The target is a nattectin-like, galactose-specific lectin from groupers (Epinephelini), possibly one domain of the full protein.

Target sequence: MEEVCEHYPKRSCGRGWEQLDENRCMRIFWAKRNIVGAQKYCGMFGGTLVSLHNSAQMQRVTCLVWRRKFSDSKIWIGTALSDRERQYHNIDGTAVDYTNWYPGLRYSRSKACVESNYKVWGRWHNTDCSEVKHFVCTKALRP

The binder, a nanobody numbered sequentially along its chain, starts as: QVQLQESGGGLVQAGGSLRLSCAASGNIEDLDVLGWYRQAPGKEREFVAAINYDGDTDYADSVKGRFTISRDNAKNTVYLQMNSLKPEDTAVYYCASGDDEYWGQGTQVTVSS

Computed backbone of the complex, before any changes:
């Protein structure tokens, strides 16, 4: 991770936020919440749980988590299974155009929420939405 | 620099009430979200409640319906009204910025049976 994260240095986005991409700031919080609580917490900052659209964004989020050195590195991301369509969707409404599943993904209505850093840094796994864990919020990059 | 100072803790009987206060001072112009966390002996610190500048609130399931967070923006102070207290609510209560950058020193709440 240290060698990988040298290629994804922290870029400040003001007061403890880091830049994720041209349009978004990101932040991981000490608080542990279930998925609903995590999304509400992000909303208090005018933001949402993170959506990931390419490998560079995935790595920047992964390095953000790695730098915090939490005892549990698994985090909520803003992707969840839609009961209605049996498809994953991004909570922020953006298209799911990138995934990084740990091998062996299986659909499960009881494990509809998505964590990252499952067994391997940056790998995704579906899990129970009621679990509490750290999470990454994003908000719009605004002057 | 921001300072957060809790007050209002103490000893109370089960079923009773307490009101905690958190006064924010210093360079507070960007403090949009303030909240309360608590830590019981031998347990991890856990989220209790948060409020933003516009008055939107969020609560942990364990306190919903019993605790009320409010703020006075003119005084830069956040309050936690704690009703129907239970022994399980015994903890040190910390005021913190929502982005977890600033933490108060904590105030002890002890609920006796």
């Amino acid at each position: 991770m240290e060698e990988v994260c040298e290629h994804y240095p922290k870029r400040s986005c003001g007061r403890g936020w880091e830049q994720l991409d041209e349009n978004r700031c990101m932040r991981i919080f000490w608080a542990k919440r279930n998925i609903v609580g995590a999304q509400k917490y992000c909303g208090m900052f005018g933001g949402t749980l993170v959506s990931l659209h390419n490998s560079a964004q995935m790595q920047r989020v992964t390095c953000l988590v790695w730098r915090r050195k939490f005892s549990d590195s698994k985090i909520w991301i803003g992707t969840a299974l839609s009961d209605r369509e049996r498809q994953y969707h991004n909570i922020d409404g953006t298209a799911v155009d990138y995934t990084n599943w740990y091998p062996g993904l299986r659909y499960s209505r009881s494990k509809a929420c998505v964590e990252s850093n499952y067994k391997v840094w940056g790998r995704w796994h579906n899990t129970d939405c009621s679990e509490v864990k750290h999470f990454v919020c994003t908000k719009a990059l605004r002057p | 620099q921001v300072q957060l100072q809790e007050s209002g803790g103490g000893l109370v009987q089960a079923g009773g009430s307490l009101r905690l206060s958190c006064a924010a001072s210093g360079n507070i112009e960007d403090l949009d979200v303030l909240g309360w966390y608590r830590q019981a002996p031998g347990k991890e610190r856990e989220f209790v409640a948060a409020i933003n500048y516009d008055g939107d609130t969020d609560y942990a399931d364990s306190v919903k319906g019993r605790f009320t967070i409010s703020r006075d923006n003119a005084k830069n102070t956040v309050y936690l009204q704690m009703n129907s207290l239970k022994p399980e609510d015994t903890a040190v209560y910390y005021c913190a910025s929502g982005d977890d950058e600033y933490w108060g020193q904590g105030t002890q709440v002890t609920v006796s049976s």

The site on the target spans a strand (Arg27 to Phe29), a loop (Trp30, Ala31, Arg33) and helical residues (Lys40, Tyr41, Met44, Phe45, Arg68), mixing hydrophobic surface with positive charge. All structures and binding outcomes here come from prediction, not experiment. Each mutant is built on and compared with the template, the best design so far.

## Mutant 1

N52D/D56N/G98F is predicted to bind far worse, with no reliable pose. In the template, CDR2 residues Asn52 and Asp56 only graze the target's Met44, while the backbone of CDR3 Gly98 hydrogen-bonds to the target's Tyr41. A phenyl ring might crowd that bond, but the substitutions cannot be judged separately.

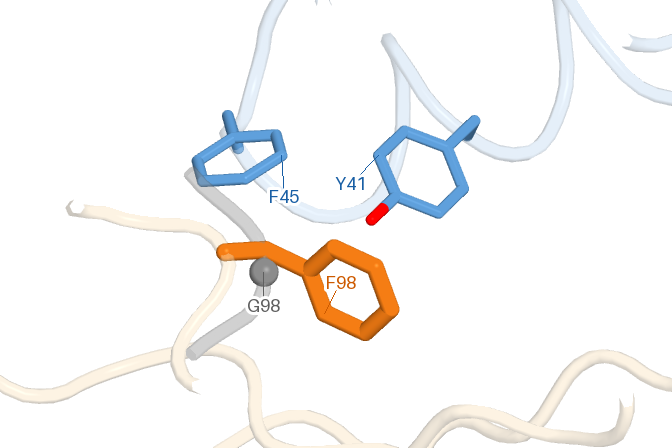
G98F on the template's pose near Tyr41 and Phe45, with the old residue gray, the new orange and target residues blue. Dashes in these pictures mark polar contacts in a single prediction; the text goes by what most predictions agree on, which may be fewer bonds.

## Mutant 2

N52T brings a large predicted gain. Where the binder's asparagine hardly reached the target's Met44, threonine packs against it. Its branched, methyl-bearing side chain probably suits methionine better than a polar amide does. This becomes the template.

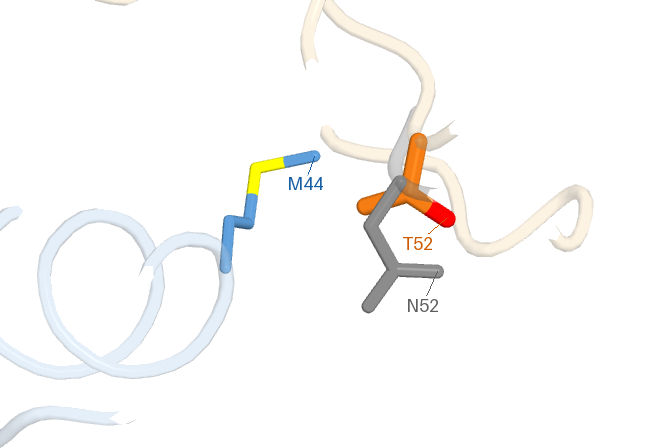
N52T beside the target's Met44.

## Mutant 3

With V33M/T57L/D58Q, predicted affinity falls steeply, and the model cannot place the binder confidently. The template's CDR1 Val33 packs against the target's Met44 and Phe45. In CDR2, Thr57 makes a backbone hydrogen bond to target Lys40, and Asp58 pairs with target Arg33. Glutamine gives up that charge, though either other substitution could be responsible.

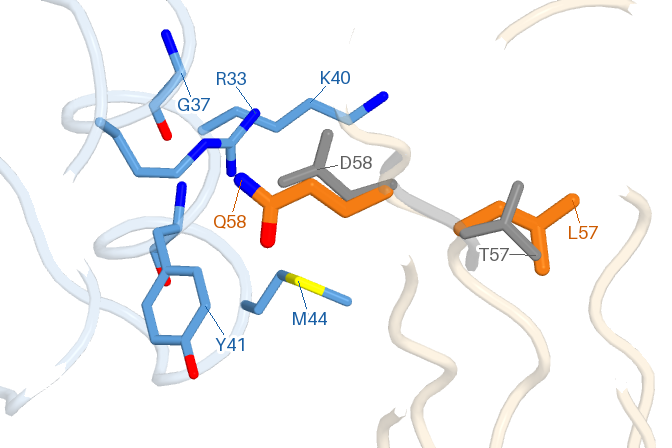
D58Q and T57L on the template's pose, near target Arg33, Lys40, Tyr41 and Met44.

## Mutant 4

A50G is predicted to weaken binding greatly, leaving no dependable pose. Ala50 in CDR2 rests against the target's Met44. Glycine removes that methyl group and loosens the backbone, so lost packing and added flexibility are both plausible causes.

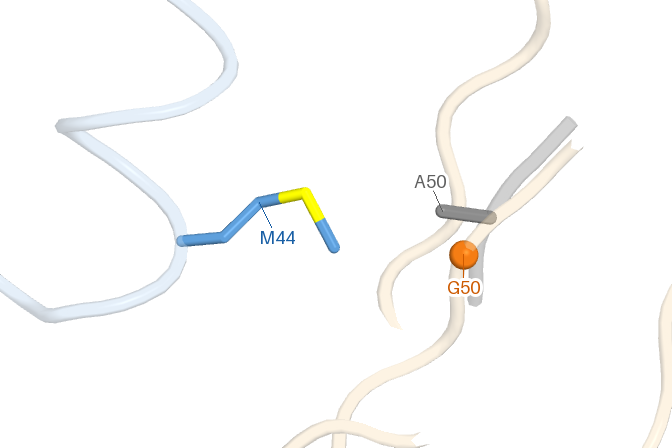
A50G beside the target's Met44.

## Mutant 5

V33P/D99G/D100E is predicted to bind worse, and it adopts a different pose. The binder's Pro33 keeps valine's contacts and adds target Tyr41. In CDR3, Gly99 trades aspartate's salt bridge to target Arg15 and contacts with Arg27 and Phe45 for a backbone bond to Ala31. Glu100 leaves target Trp30 and Arg68 for Ala31 and Arg33. The new contacts apparently do not repay those lost.

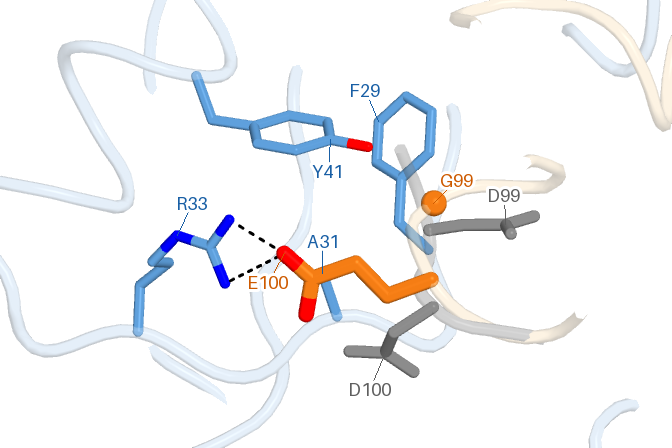
D100E and D99G, with the template laid onto the new pose, near target Phe29, Ala31, Arg33 and Tyr41.

## Mutant 6

A large predicted loss follows T52G/G98R/D100S, for which no convincing pose emerges. The substitutions remove the binder's threonine from target Met44 and its aspartate from a salt bridge with target Arg68. They also put arginine at binder position 98, facing an already positive site. Any of these could contribute.

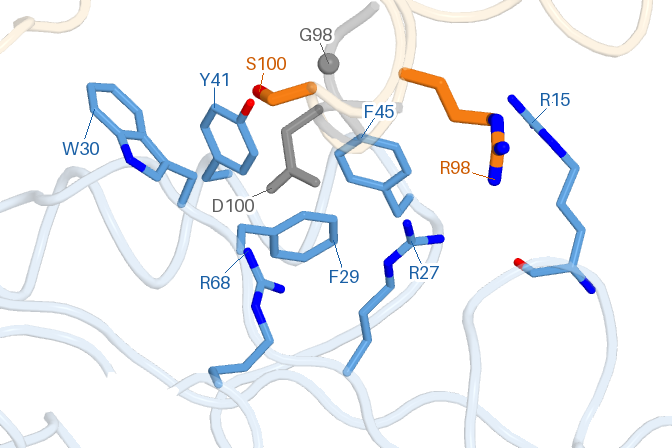
G98R and D100S on the template's pose, near target Arg27, Trp30, Tyr41 and Arg68.

## Mutant 7

D30G/Y59D/G98T is predicted to bind much worse, and its pose is uncertain. The template's CDR1 Asp30 lies against target Arg15, and CDR2 Tyr59 just brushes target Arg33. A branched threonine might disturb the binder's backbone bond from position 98 to target Tyr41, but the cause is unresolved.

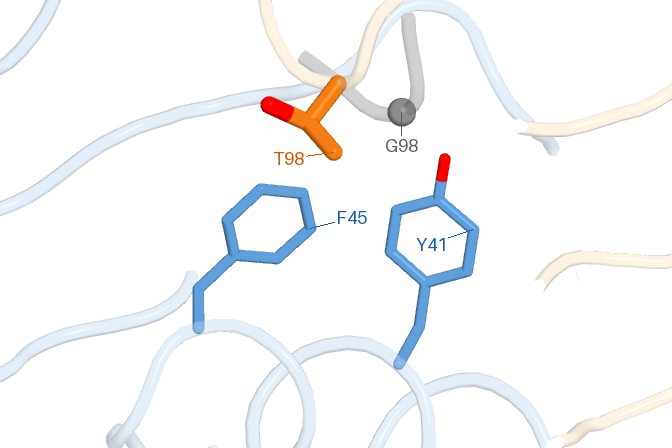
G98T on the template's pose, near target Tyr41 and Phe45.

## Mutant 8

D99P sharply lowers predicted affinity and yields no trustworthy pose. The binder's Asp99 forms a salt bridge with target Arg15, hydrogen-bonds through its backbone to Arg27, and packs against Arg27 and Phe45. Proline removes the charge and restricts the backbone, which this arrangement of the loop seems unable to absorb.

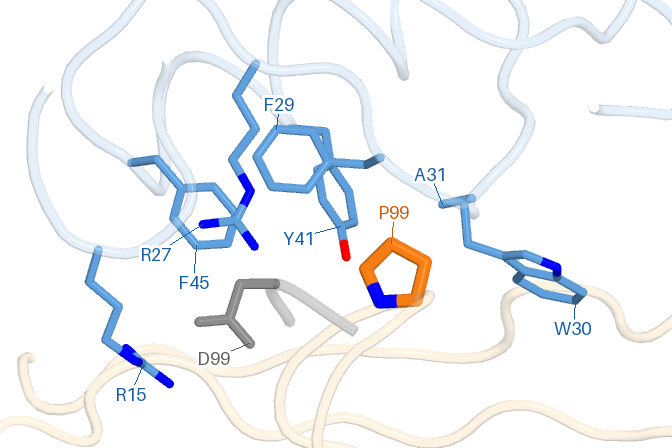
D99P on the template's pose, near target Arg15, Arg27, Phe29 and Phe45.

## Mutant 9

D32E/G98D/D99P is predicted to strengthen binding, and the pose shifts. In CDR1, where Asp32 had no stable contact, the longer Glu32 pairs with target Arg15 and packs against Arg27 and Phe45, much as the binder's Asp99 did. The binder's Asp98 still hydrogen-bonds to target Tyr41, but also packs against Phe29 and Trp30 and bonds to the backbone of Trp30 and Ala31. Its neighbor Pro99 lies against target Arg27, with a backbone bond to Arg68.

The binder's framework loses links to target Tyr41 and Lys32. Still, the proline that was costly alone now seems accommodated, perhaps because Glu32 takes over aspartate's role while Asp98 anchors the loop. All three substitutions enter the template.

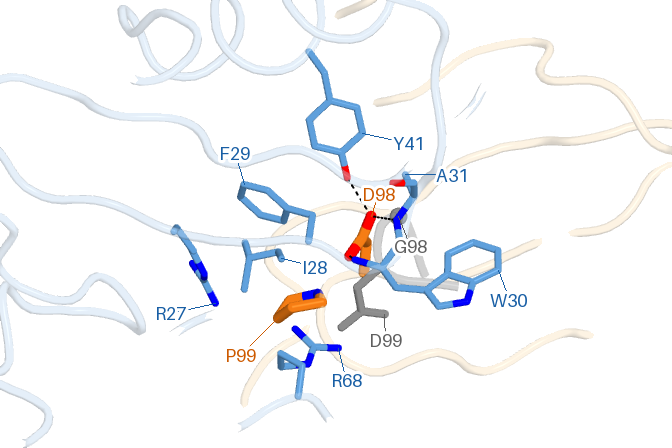
D99P and G98D, with the previous template laid onto the new pose, near target Arg27, Trp30, Ala31, Tyr41 and Arg68.

## Mutant 10

Predicted affinity drops far with D56N/D100E/E101R. The binder's Asn56 gains a hydrogen bond to the backbone of target Met44, and Glu100 a salt bridge to target Arg33. However, replacing CDR3 Glu101 removes a hydrogen bond to target Trp30 and puts positive charge near Arg68. Repulsion is a likely contributor, alongside lost packing by the binder's Glu32, Phe47 and Ala50.

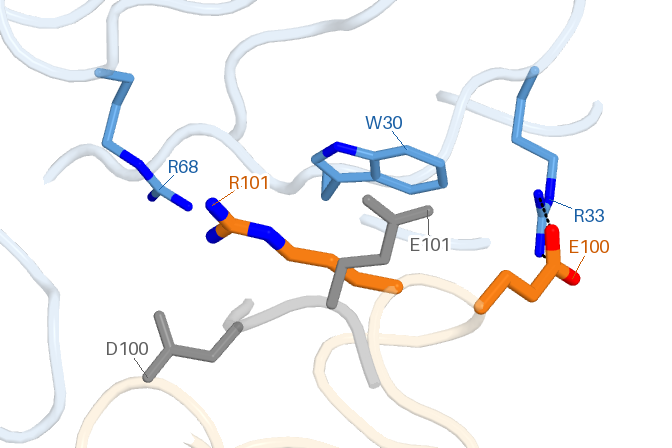
E101R and D100E near target Trp30, Arg33 and Arg68.

## Mutant 11

T57Y/Y59H/P99A gives a predicted loss. The binder's Tyr57, like threonine, scarcely meets target Met44, and His59 lacks tyrosine's backbone bond to target Lys40. Ala99 only skims target Arg27 and Arg68, while binder Asp98 lets go of target Trp30. Proline may have been holding CDR3 in shape.

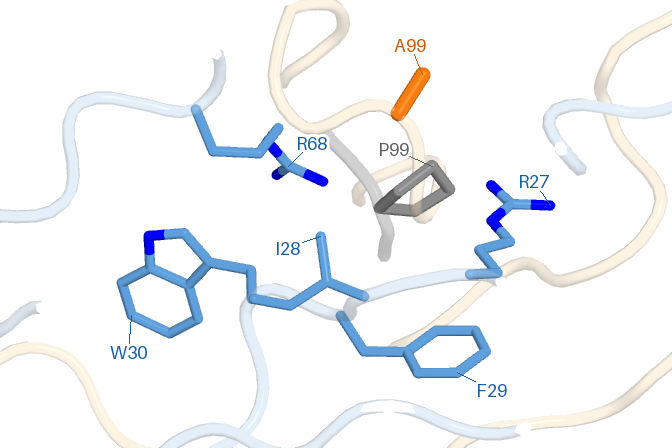
P99A near target Arg27, Phe29, Trp30 and Arg68.

## Mutant 12

V33F/T57V/E101V is predicted to weaken binding severely, with no credible pose. Phenylalanine may be too large where the binder's Val33 meets target Tyr41 and Phe45, and valine cannot make Glu101's side-chain hydrogen bond to target Trp30. Binder position 57 had little contact to lose.

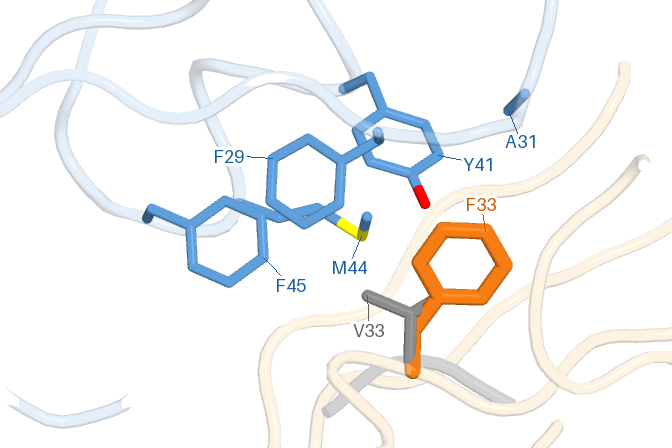
V33F on the template's pose, near target Tyr41, Met44 and Phe45.

## Mutant 13

D54W is predicted to bind far worse. CDR2 Asp54 forms a salt bridge with target Arg15, whereas tryptophan finds no lasting partner. The binder's Glu32 and Val33 also lose packing, suggesting that this charge pair helps seat neighboring CDR1.

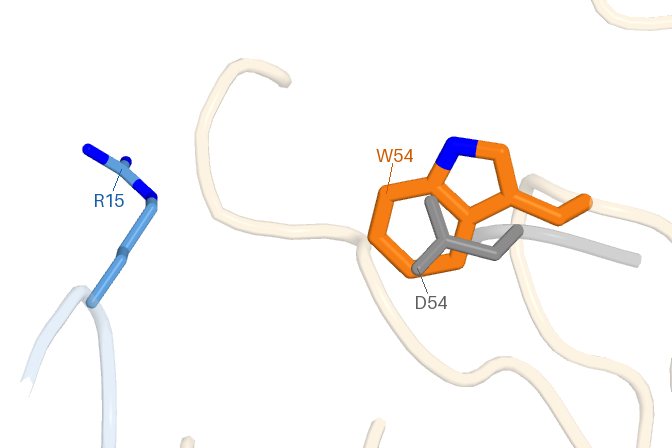
D54W beside the target's Arg15.

## Mutant 14

Predicted affinity rises with I28T/D56N/D58L. The binder's Leu58 gives up aspartate's salt bridges to target Arg33 and Lys40, but keeps packing against Lys40 and Met44 and adds Tyr41. Binder Asn56 stays against target Met44 and adds a hydrogen bond to its backbone. CDR1 position 28 makes no persistent contact either way.

Leucine plausibly suits this hydrophobic stretch of helix, but no substitution is isolated, and D56N also appeared in two mutants with predicted losses. All three join the template.

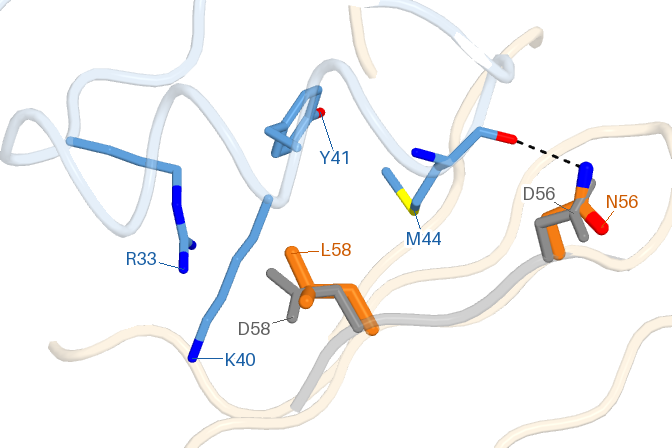
D58L and D56N near target Arg33, Lys40, Tyr41 and Met44.

## Mutant 15

P99T is predicted to bind worse. Threonine keeps the backbone bond to target Arg68 but loses proline's packing against Arg27 and Phe29. Binder Asp98 again releases target Trp30, as it did alongside alanine, supporting the idea that proline organizes CDR3 in this pose.

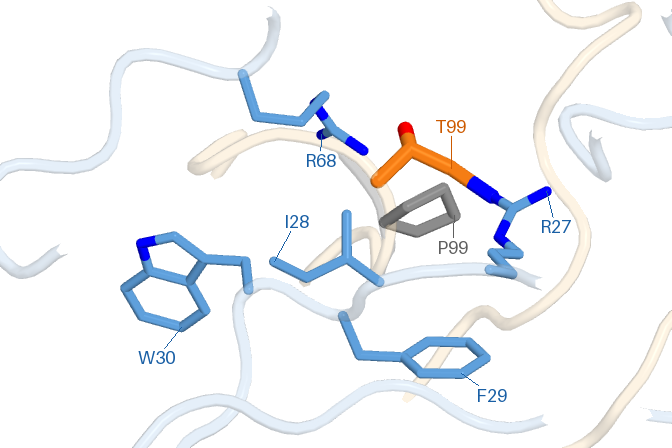
P99T near target Arg27, Phe29, Trp30 and Arg68.

## The resulting design

The best design is mutant 14, carrying I28T/D32E/N52T/D56N/D58L/G98D/D99P. It is predicted to bind far better than the starting nanobody, with a confidently modelled interface.

Final sequence: QVQLQESGGGLVQAGGSLRLSCAASGNTEDLEVLGWYRQAPGKEREFVAAITYDGNTLYADSVKGRFTISRDNAKNTVYLQMNSLKPEDTAVYYCASDPDEYWGQGTQVTVSS

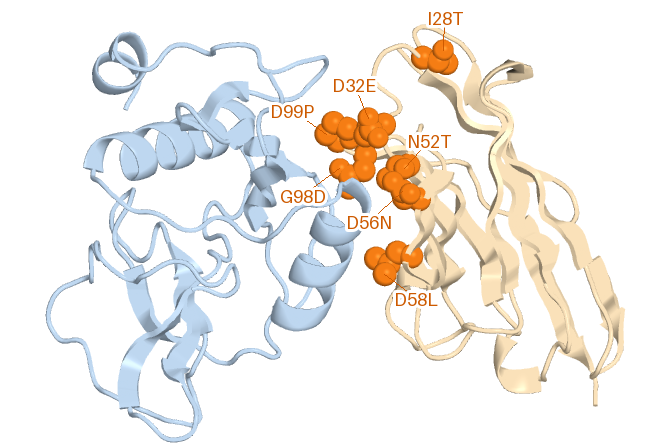
The final complex, with the target pale blue, the binder pale orange and substituted side chains as orange spheres.

Against the target's Tyr41, Met44 and Phe45, the predictions favor small to medium packing side chains: binder Val33, Ala50, Thr52 and Leu58, with Asn56 bonding to the helix backbone. Single substitutions support Ala50 and Thr52 most directly.

Around the target's Trp30, they favor the binder's hydrogen-bonding Asp98 and Glu101, with framework Trp103 packing alongside and Phe47 against target Arg33. Acidic residues at binder positions 32 and 54 complement target Arg27 and Arg15. Proline is favored at binder position 99, but only in the company of Glu32 and Asp98.

The predictions disfavor glycine at binder position 50 and tryptophan at 54. Less certainly, since these came in combinations, they argue against large side chains at 33 or 98 and against arginine in CDR3, where it faces the target's own positive charges.